Biochemist: The target is the archaeal 50S ribosomal protein L38e: MPKEIKDVDRFVLLANSEAIEMRVKRVKDTVKLKLRTSKSLYTLKLDPESAEEIIKKIKCQVIEI

The starting minibinder is: SEAERQALLRALVGFARYLKRLVRNGLGMSRADMTRRAFDAMSEIEDILDGDENYDQALYREIMRNGAAYAPSEDEEITWDDVEAVINADD

This is the structural model for those sequences.
Amino acid sequence: MPKEIKDVDRFVLLANSEAIEMRVKRVKDTVKLKLRTSKSLYTLKLDPESAEEIIKKIKCQVIEI
Amino acid sequence: SEAERQALLRALVGFARYLKRLVRNGLGMSRADMTRRAFDAMSEIEDILDGDENYDQALYREIMRNGAAYAPSEDEEITWDDVEAVINADD
Repeated sequence: MPKEIKDVDRFVLLANSEAIEMRVKRVKDTVKLKLRTSKSLYTLKLDPESAEEIIKKIKCQVIEI
Repeated sequence: SEAERQALLRALVGFARYLKRLVRNGLGMSRADMTRRAFDAMSEIEDILDGDENYDQALYREIMRNGAAYAPSEDEEITWDDVEAVINADD
């Protein structure tokens, strides 16, 4: 599988240090947060409420898909 | 099924190789464009394997069509790390 990060704090640090963009895909009761860096794709799956908290902390470009 | 998963991963490797050929042959694709399109394809295949019915069908067809000629042998077992390695390689 693509790299799945379950540690939210690590995900935020990665997003704000290395990510070019983050894509947000909403699927029923799950939100997929997908980070693209220059070399990798990382995925974090969260409930919608938790995802909204994380999105507030992200400094890179955020694209809803 | 695992057979279907392997077929998709092989097509994805083939598609990454196809994109790299476009860069190498000067056909209007930058290295950054190649990387972006390859990771978009990777993300789409991930969603298909997750059973997401809301995937980009046009991109899926492009991956399958353009990846076939460059796909690795059916004897090779492909991982997500293999796909990423093809995308990142300096060739």

Structural biologist: Every structure here is predicted, and every verdict on binding is computed from those structures rather than measured.

Biochemist: Binder Glu84, in helix 4, forms a salt bridge with target Lys3 and hydrogen-bonds to Ser40. Does binding survive Glu84 to Leu intact?

Structural biologist: Yes, and it is predicted to improve, so this design becomes the parent for what follows. Leucine only grazes target Lys3, Lys39 and Ser40, while binder Asp40 gains a salt bridge with target Arg36. The benefit may be indirect.

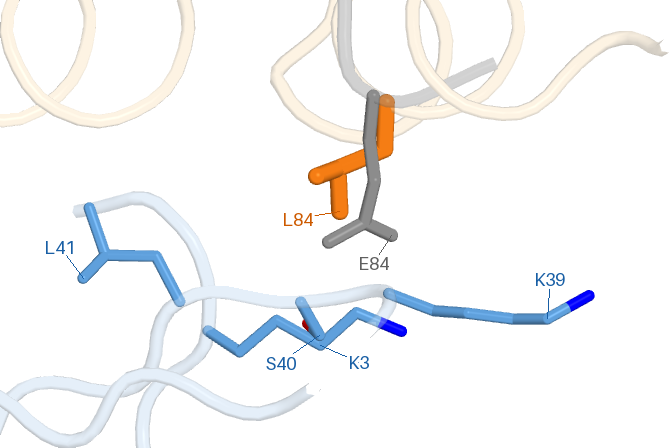
Glu84 to Leu, with the old side chain gray, the new one orange, and target Lys3, Lys39, Ser40 and Leu41 blue. Only one of the repeated predictions is pictured each time, with dashes for its possible hydrogen bonds; some don't hold up in repeat predictions, and the text doesn't count them.

Biochemist: Given those light contacts, is the Leu84 to Gly design a stronger binder than the parent?

Structural biologist: No, it is predicted to be weaker. Glycine makes no steady target contact, and binder Asp40 loses target Arg36. Glycine's flexibility may loosen helix 4, so Leu84 could matter structurally; it stays.

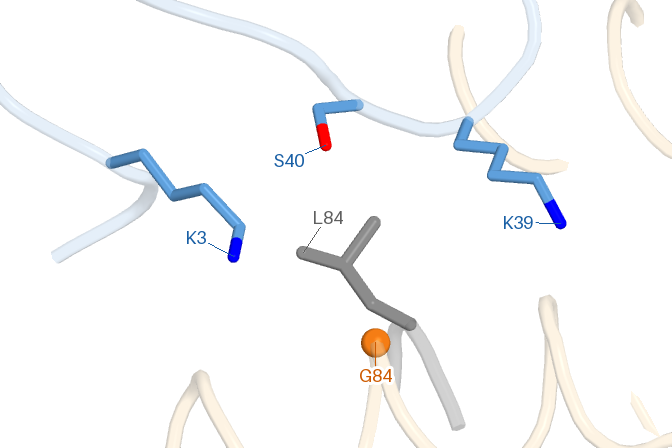
Leu84 to Gly, beside target Lys3, Lys39 and Ser40.

Biochemist: Binder Asn88, also in helix 4, rests against target Lys39 and hydrogen-bonds to its backbone. Is Asn88 to Tyr enhancing, neutral or detrimental?

Structural biologist: Strongly detrimental in the prediction. Tyrosine reaches the backbone of target Ser38 as well as Lys39, but binder Phe39 loses contact with that lysine. The larger ring may disturb neighboring packing.

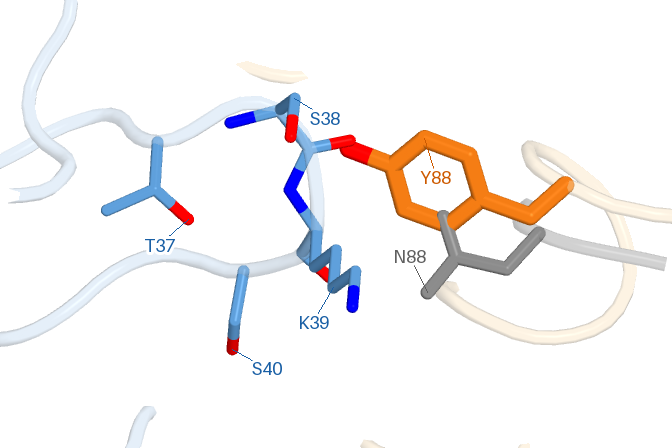
Asn88 to Tyr, with target Thr37 through Ser40.

Biochemist: In helix 2, binder Asp47 pairs with target Lys25, Lys32 and Lys34. Does Asp47 to Ser compromise binding?

Structural biologist: Yes, predicted binding suffers badly. Serine manages only a hydrogen bond to target Lys25. This lysine cluster on the target's strands probably needs a negative charge opposite it.

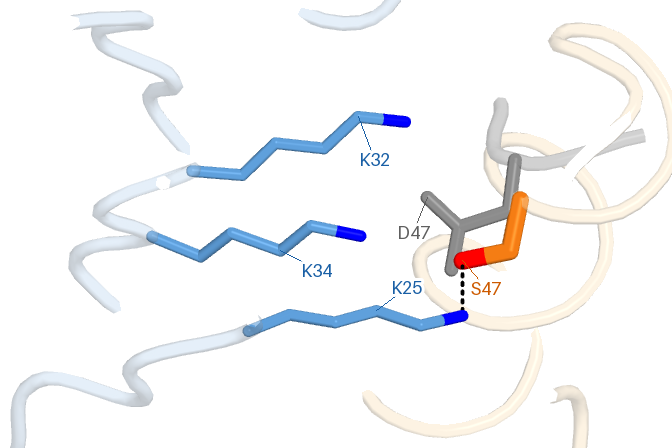
Asp47 to Ser, facing target Lys25, Lys32 and Lys34.

Biochemist: Neighboring binder Glu46 touches target Met1, Pro2 and Thr43, hydrogen-bonding to the threonine. In which direction does Glu46 to Leu push binding?

Structural biologist: Downward, in the model. Leucine retains only target Pro2. Its side chain cannot hydrogen-bond, which likely makes it a poor partner for Thr43.

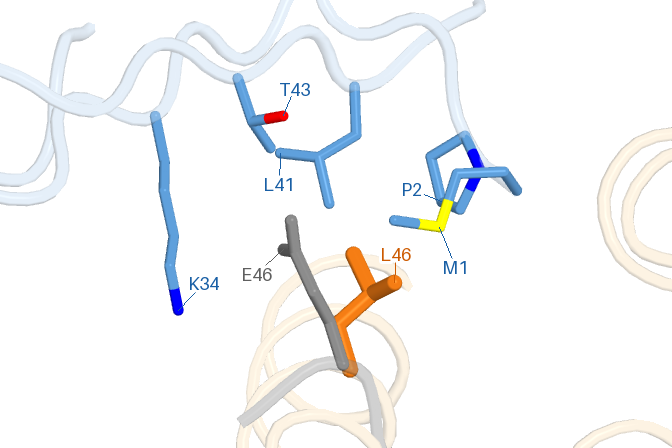
Glu46 to Leu, near target Met1, Pro2, Lys34 and Thr43.

Biochemist: Binder Phe39, in helix 2, lies against target Arg36, Lys39 and Ser40. Does binding survive Phe39 to Ala intact?

Structural biologist: No, it is predicted to weaken greatly. Alanine reaches only target Arg36. A methyl group presumably cannot replace the broad surface that the ring presents to the target's loop.

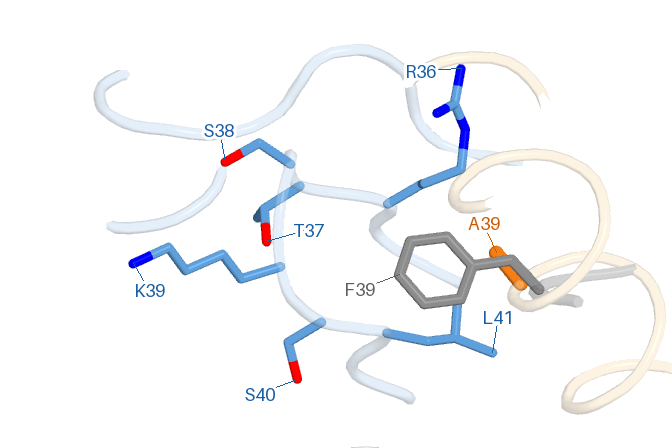
Phe39 to Ala, with target Arg36 through Leu41.

Biochemist: Binder Asp81, in helix 4, just brushes target Lys3. Is the Asp81 to Glu design stronger than the parent?

Structural biologist: No, its computed binding is weaker. Glutamate keeps the charge but has no steady target contact. The contacts don't really explain the drop.

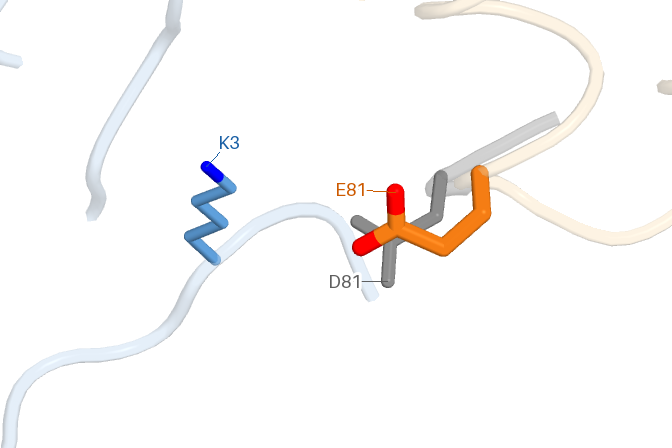
Asp81 to Glu, with target Lys3.

Biochemist: Binder Arg36, in helix 2, makes only glancing contact with the target's own Arg36. How would you classify Arg36 to Trp?

Structural biologist: As enhancing predicted affinity, and Trp36 joins Leu84 in the parent. Tryptophan lies against target Ile20, Glu21 and Arg36, with a backbone hydrogen bond to that arginine. Binder Phe39 and Met42 also gain contact with target Leu41. The likely benefit is a broad packing surface in place of a positive charge facing another.

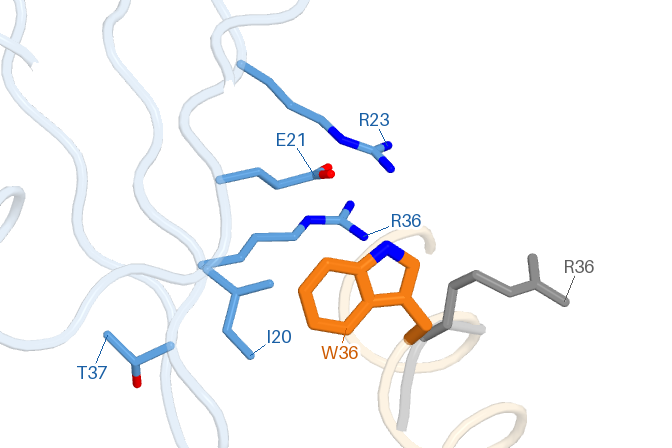
Arg36 to Trp, beside target Ile20, Glu21, Arg23 and Arg36.

Biochemist: In this parent, binder Asn88 still touches target Lys39 and bonds to its backbone. Does Asn88 to Tyr compromise binding here?

Structural biologist: Yes, predicted binding falls here too. Tyrosine again engages target Ser38 and Lys39, and binder Phe39 again loses that lysine. The repetition suggests that the aromatic residues compete for the same loop.

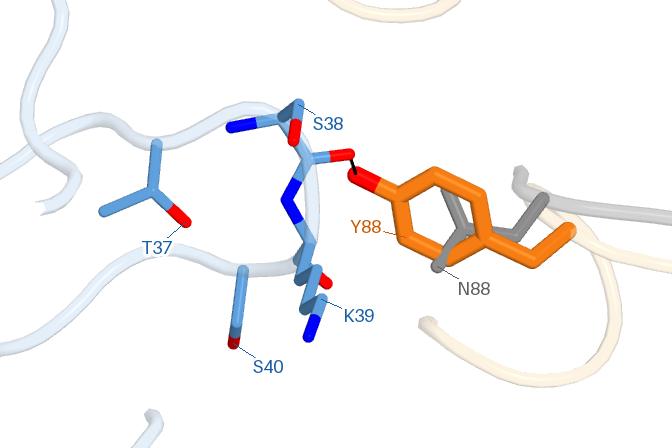
Asn88 to Tyr in the Trp36 parent, with target Thr37 through Ser40.

Biochemist: Binder Trp80, in a loop, sits against target Met1 and Pro2 and hydrogen-bonds to the Met1 backbone. Which way does Trp80 to Leu push binding?

Structural biologist: Downward, by prediction. Leucine touches target Met1, Pro2 and Lys3 but lacks the hydrogen bond, and binder Ser43 loses its backbone bond to target Lys34. Nonpolar contact apparently doesn't make up for those losses.

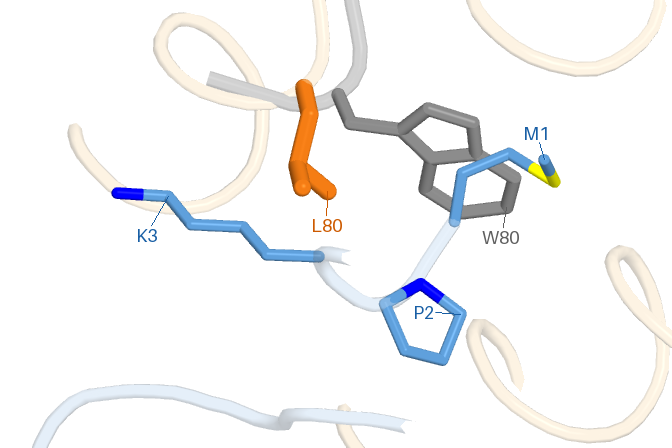
Trp80 to Leu, near target Met1, Pro2 and Lys3.

Biochemist: Binder Phe39 now contacts target Arg36, Lys39, Ser40 and Leu41. Does binding survive Phe39 to Asp?

Structural biologist: No, modelled binding weakens sharply. Aspartate forms a salt bridge with target Arg36 and reaches Met1, Pro2 and Leu41, but the binder shifts position and its Asp40 loses target Arg23. Even a complementary charge seems a poor replacement for the ring.

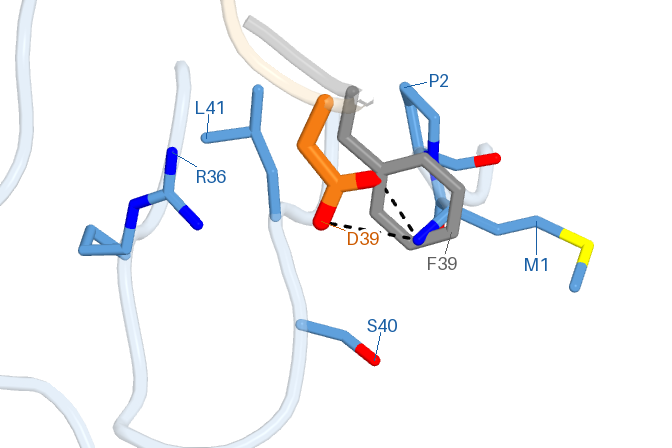
Phe39 to Asp, with the old binder overlaid on the new pose, near target Met1, Pro2, Arg36 and Leu41.

Biochemist: Is Phe39 to Asn, which puts an uncharged amide at that same site, stronger than the parent?

Structural biologist: No, it is predicted to be far weaker. Asparagine bonds to the backbone of target Lys39 and touches Ser40 and Leu41, while binder Ser43 and Glu46 lose interactions with target Lys34. Together, alanine, aspartate and asparagine suggest that this site needs a large hydrophobic group.

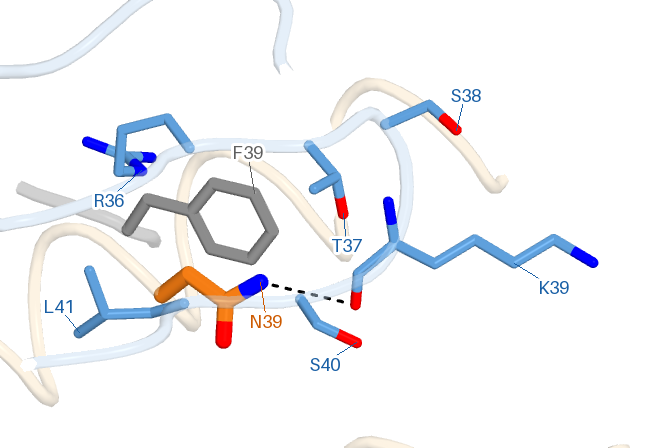
Phe39 to Asn, with target Arg36 through Leu41.

Biochemist: Binder Ser43, in helix 2, hydrogen-bonds to target Lys34 through both backbone and side chain. Is Ser43 to Asp enhancing, neutral or detrimental?

Structural biologist: Detrimental to computed affinity. Salt bridges with target Lys34 and Arg36 replace the hydrogen bonds, but binder Glu46 and Leu84 lose packing against target Thr43 and Ser40, respectively. A close fit may matter more here than added charge.

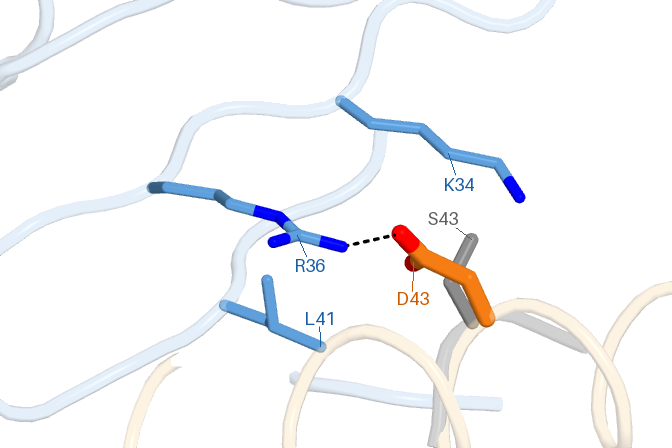
Ser43 to Asp, facing target Lys34, Arg36 and Leu41.

Biochemist: Binder Trp80 still holds target Met1 and Pro2. Does Trp80 to Glu compromise binding?

Structural biologist: No, it's a predicted improvement, and Glu80 enters the parent. It touches target Met1 and bonds to it backbone to backbone, while binder Met42 and Ile45 also gain contact with that methionine. Removing the bulky ring may let Met1 settle against helix 2. Size alone can't explain it, since leucine is smaller too; glutamate's charge may suit the target's amino terminus.

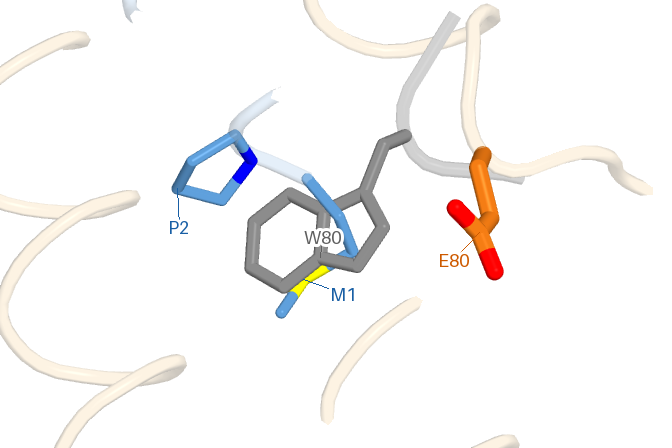
Trp80 to Glu, beside target Met1 and Pro2.

Biochemist: With binder Ile45 in helix 2 now against target Met1, in which direction does Ile45 to Arg push binding?

Structural biologist: Steeply downward in the prediction. Arginine bonds to the backbone of target Pro2, the binder shifts, and its Trp36 trades target Ile20, Glu21 and Arg36 for Arg23, Lys34 and Leu41. A long, charged side chain probably cannot fit the nonpolar seat around Met1.

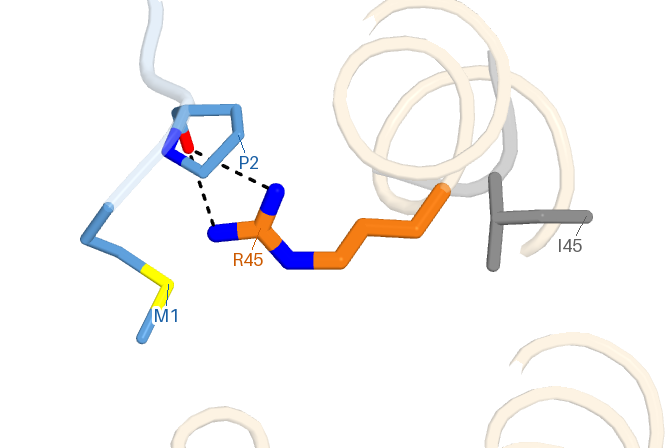
Ile45 to Arg, with the old binder overlaid on the new pose, near target Met1 and Pro2.

Biochemist: Binder Leu12, in helix 1, scarcely reaches target Met1. Does binding survive Leu12 to Phe intact?

Structural biologist: No, it is expected to weaken greatly. Phenylalanine finds no steady target contact, binder Ser43 loses its backbone bond to target Lys34, and binder Asn88 loses packing against target Lys39. The ring may disturb the binder's own helix packing, though the contacts don't establish that.

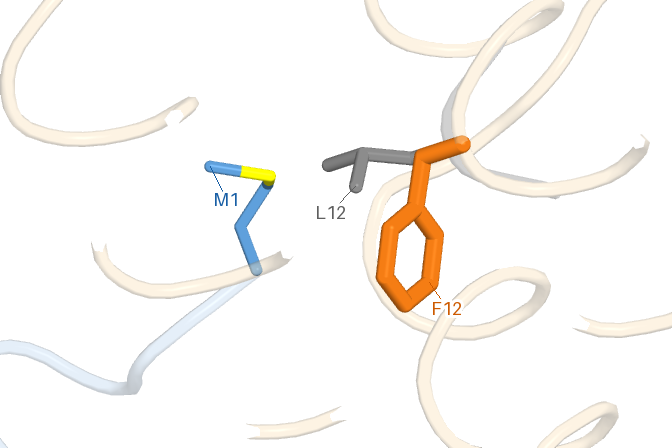
Leu12 to Phe, with target Met1.

Biochemist: Which design comes out best overall?

Structural biologist: The one combining Glu84 to Leu, Arg36 to Trp and Trp80 to Glu. Its predicted binding is far better than the starting design's, and its interface is modelled with confidence. Its sequence is: SEAERQALLRALVGFARYLKRLVRNGLGMSRADMTWRAFDAMSEIEDILDGDENYDQALYREIMRNGAAYAPSEDEEITEDDVLAVINADD

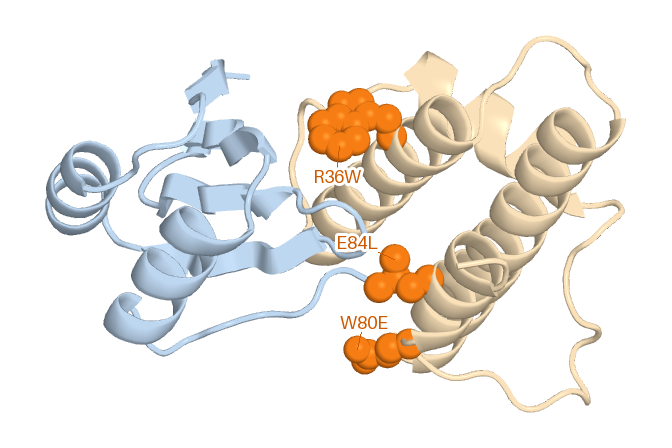
The final complex, with the target pale blue, the binder pale orange, and binder Trp36, Glu80 and Leu84 as orange spheres.

Biochemist: So what does this target want from a binder?

Structural biologist: The predictions favor an interface carried by helix 2, with aromatic residues followed by acidic ones. Binder Trp36 covers target Ile20, Glu21 and Arg36, while binder Phe39 meets target Arg36 and Lys39 through Leu41. Binder Asp47 supplies negative charge to target Lys25, Lys32 and Lys34, binder Glu46 bonds to target Thr43 and Lys34, and the binder's small Ser43 fits beside that lysine. Binder Asp40, Asp50 and Asp52 add salt bridges, though no substitution tests them.

At the edges, the predictions favor nonpolar Ile45 and acidic Glu80 against target Met1, leucine at binder position 84, and compact Asn88 by target Lys39. They argue against small or polar replacements for binder Phe39, removing the charge at 46 or 47, aspartate at 43, arginine at 45, leucine at 80, glutamate at 81, glycine at 84, and bulky rings at 12 or 88. A new salt bridge or hydrogen bond tends not to help predicted binding when it costs the surrounding fit.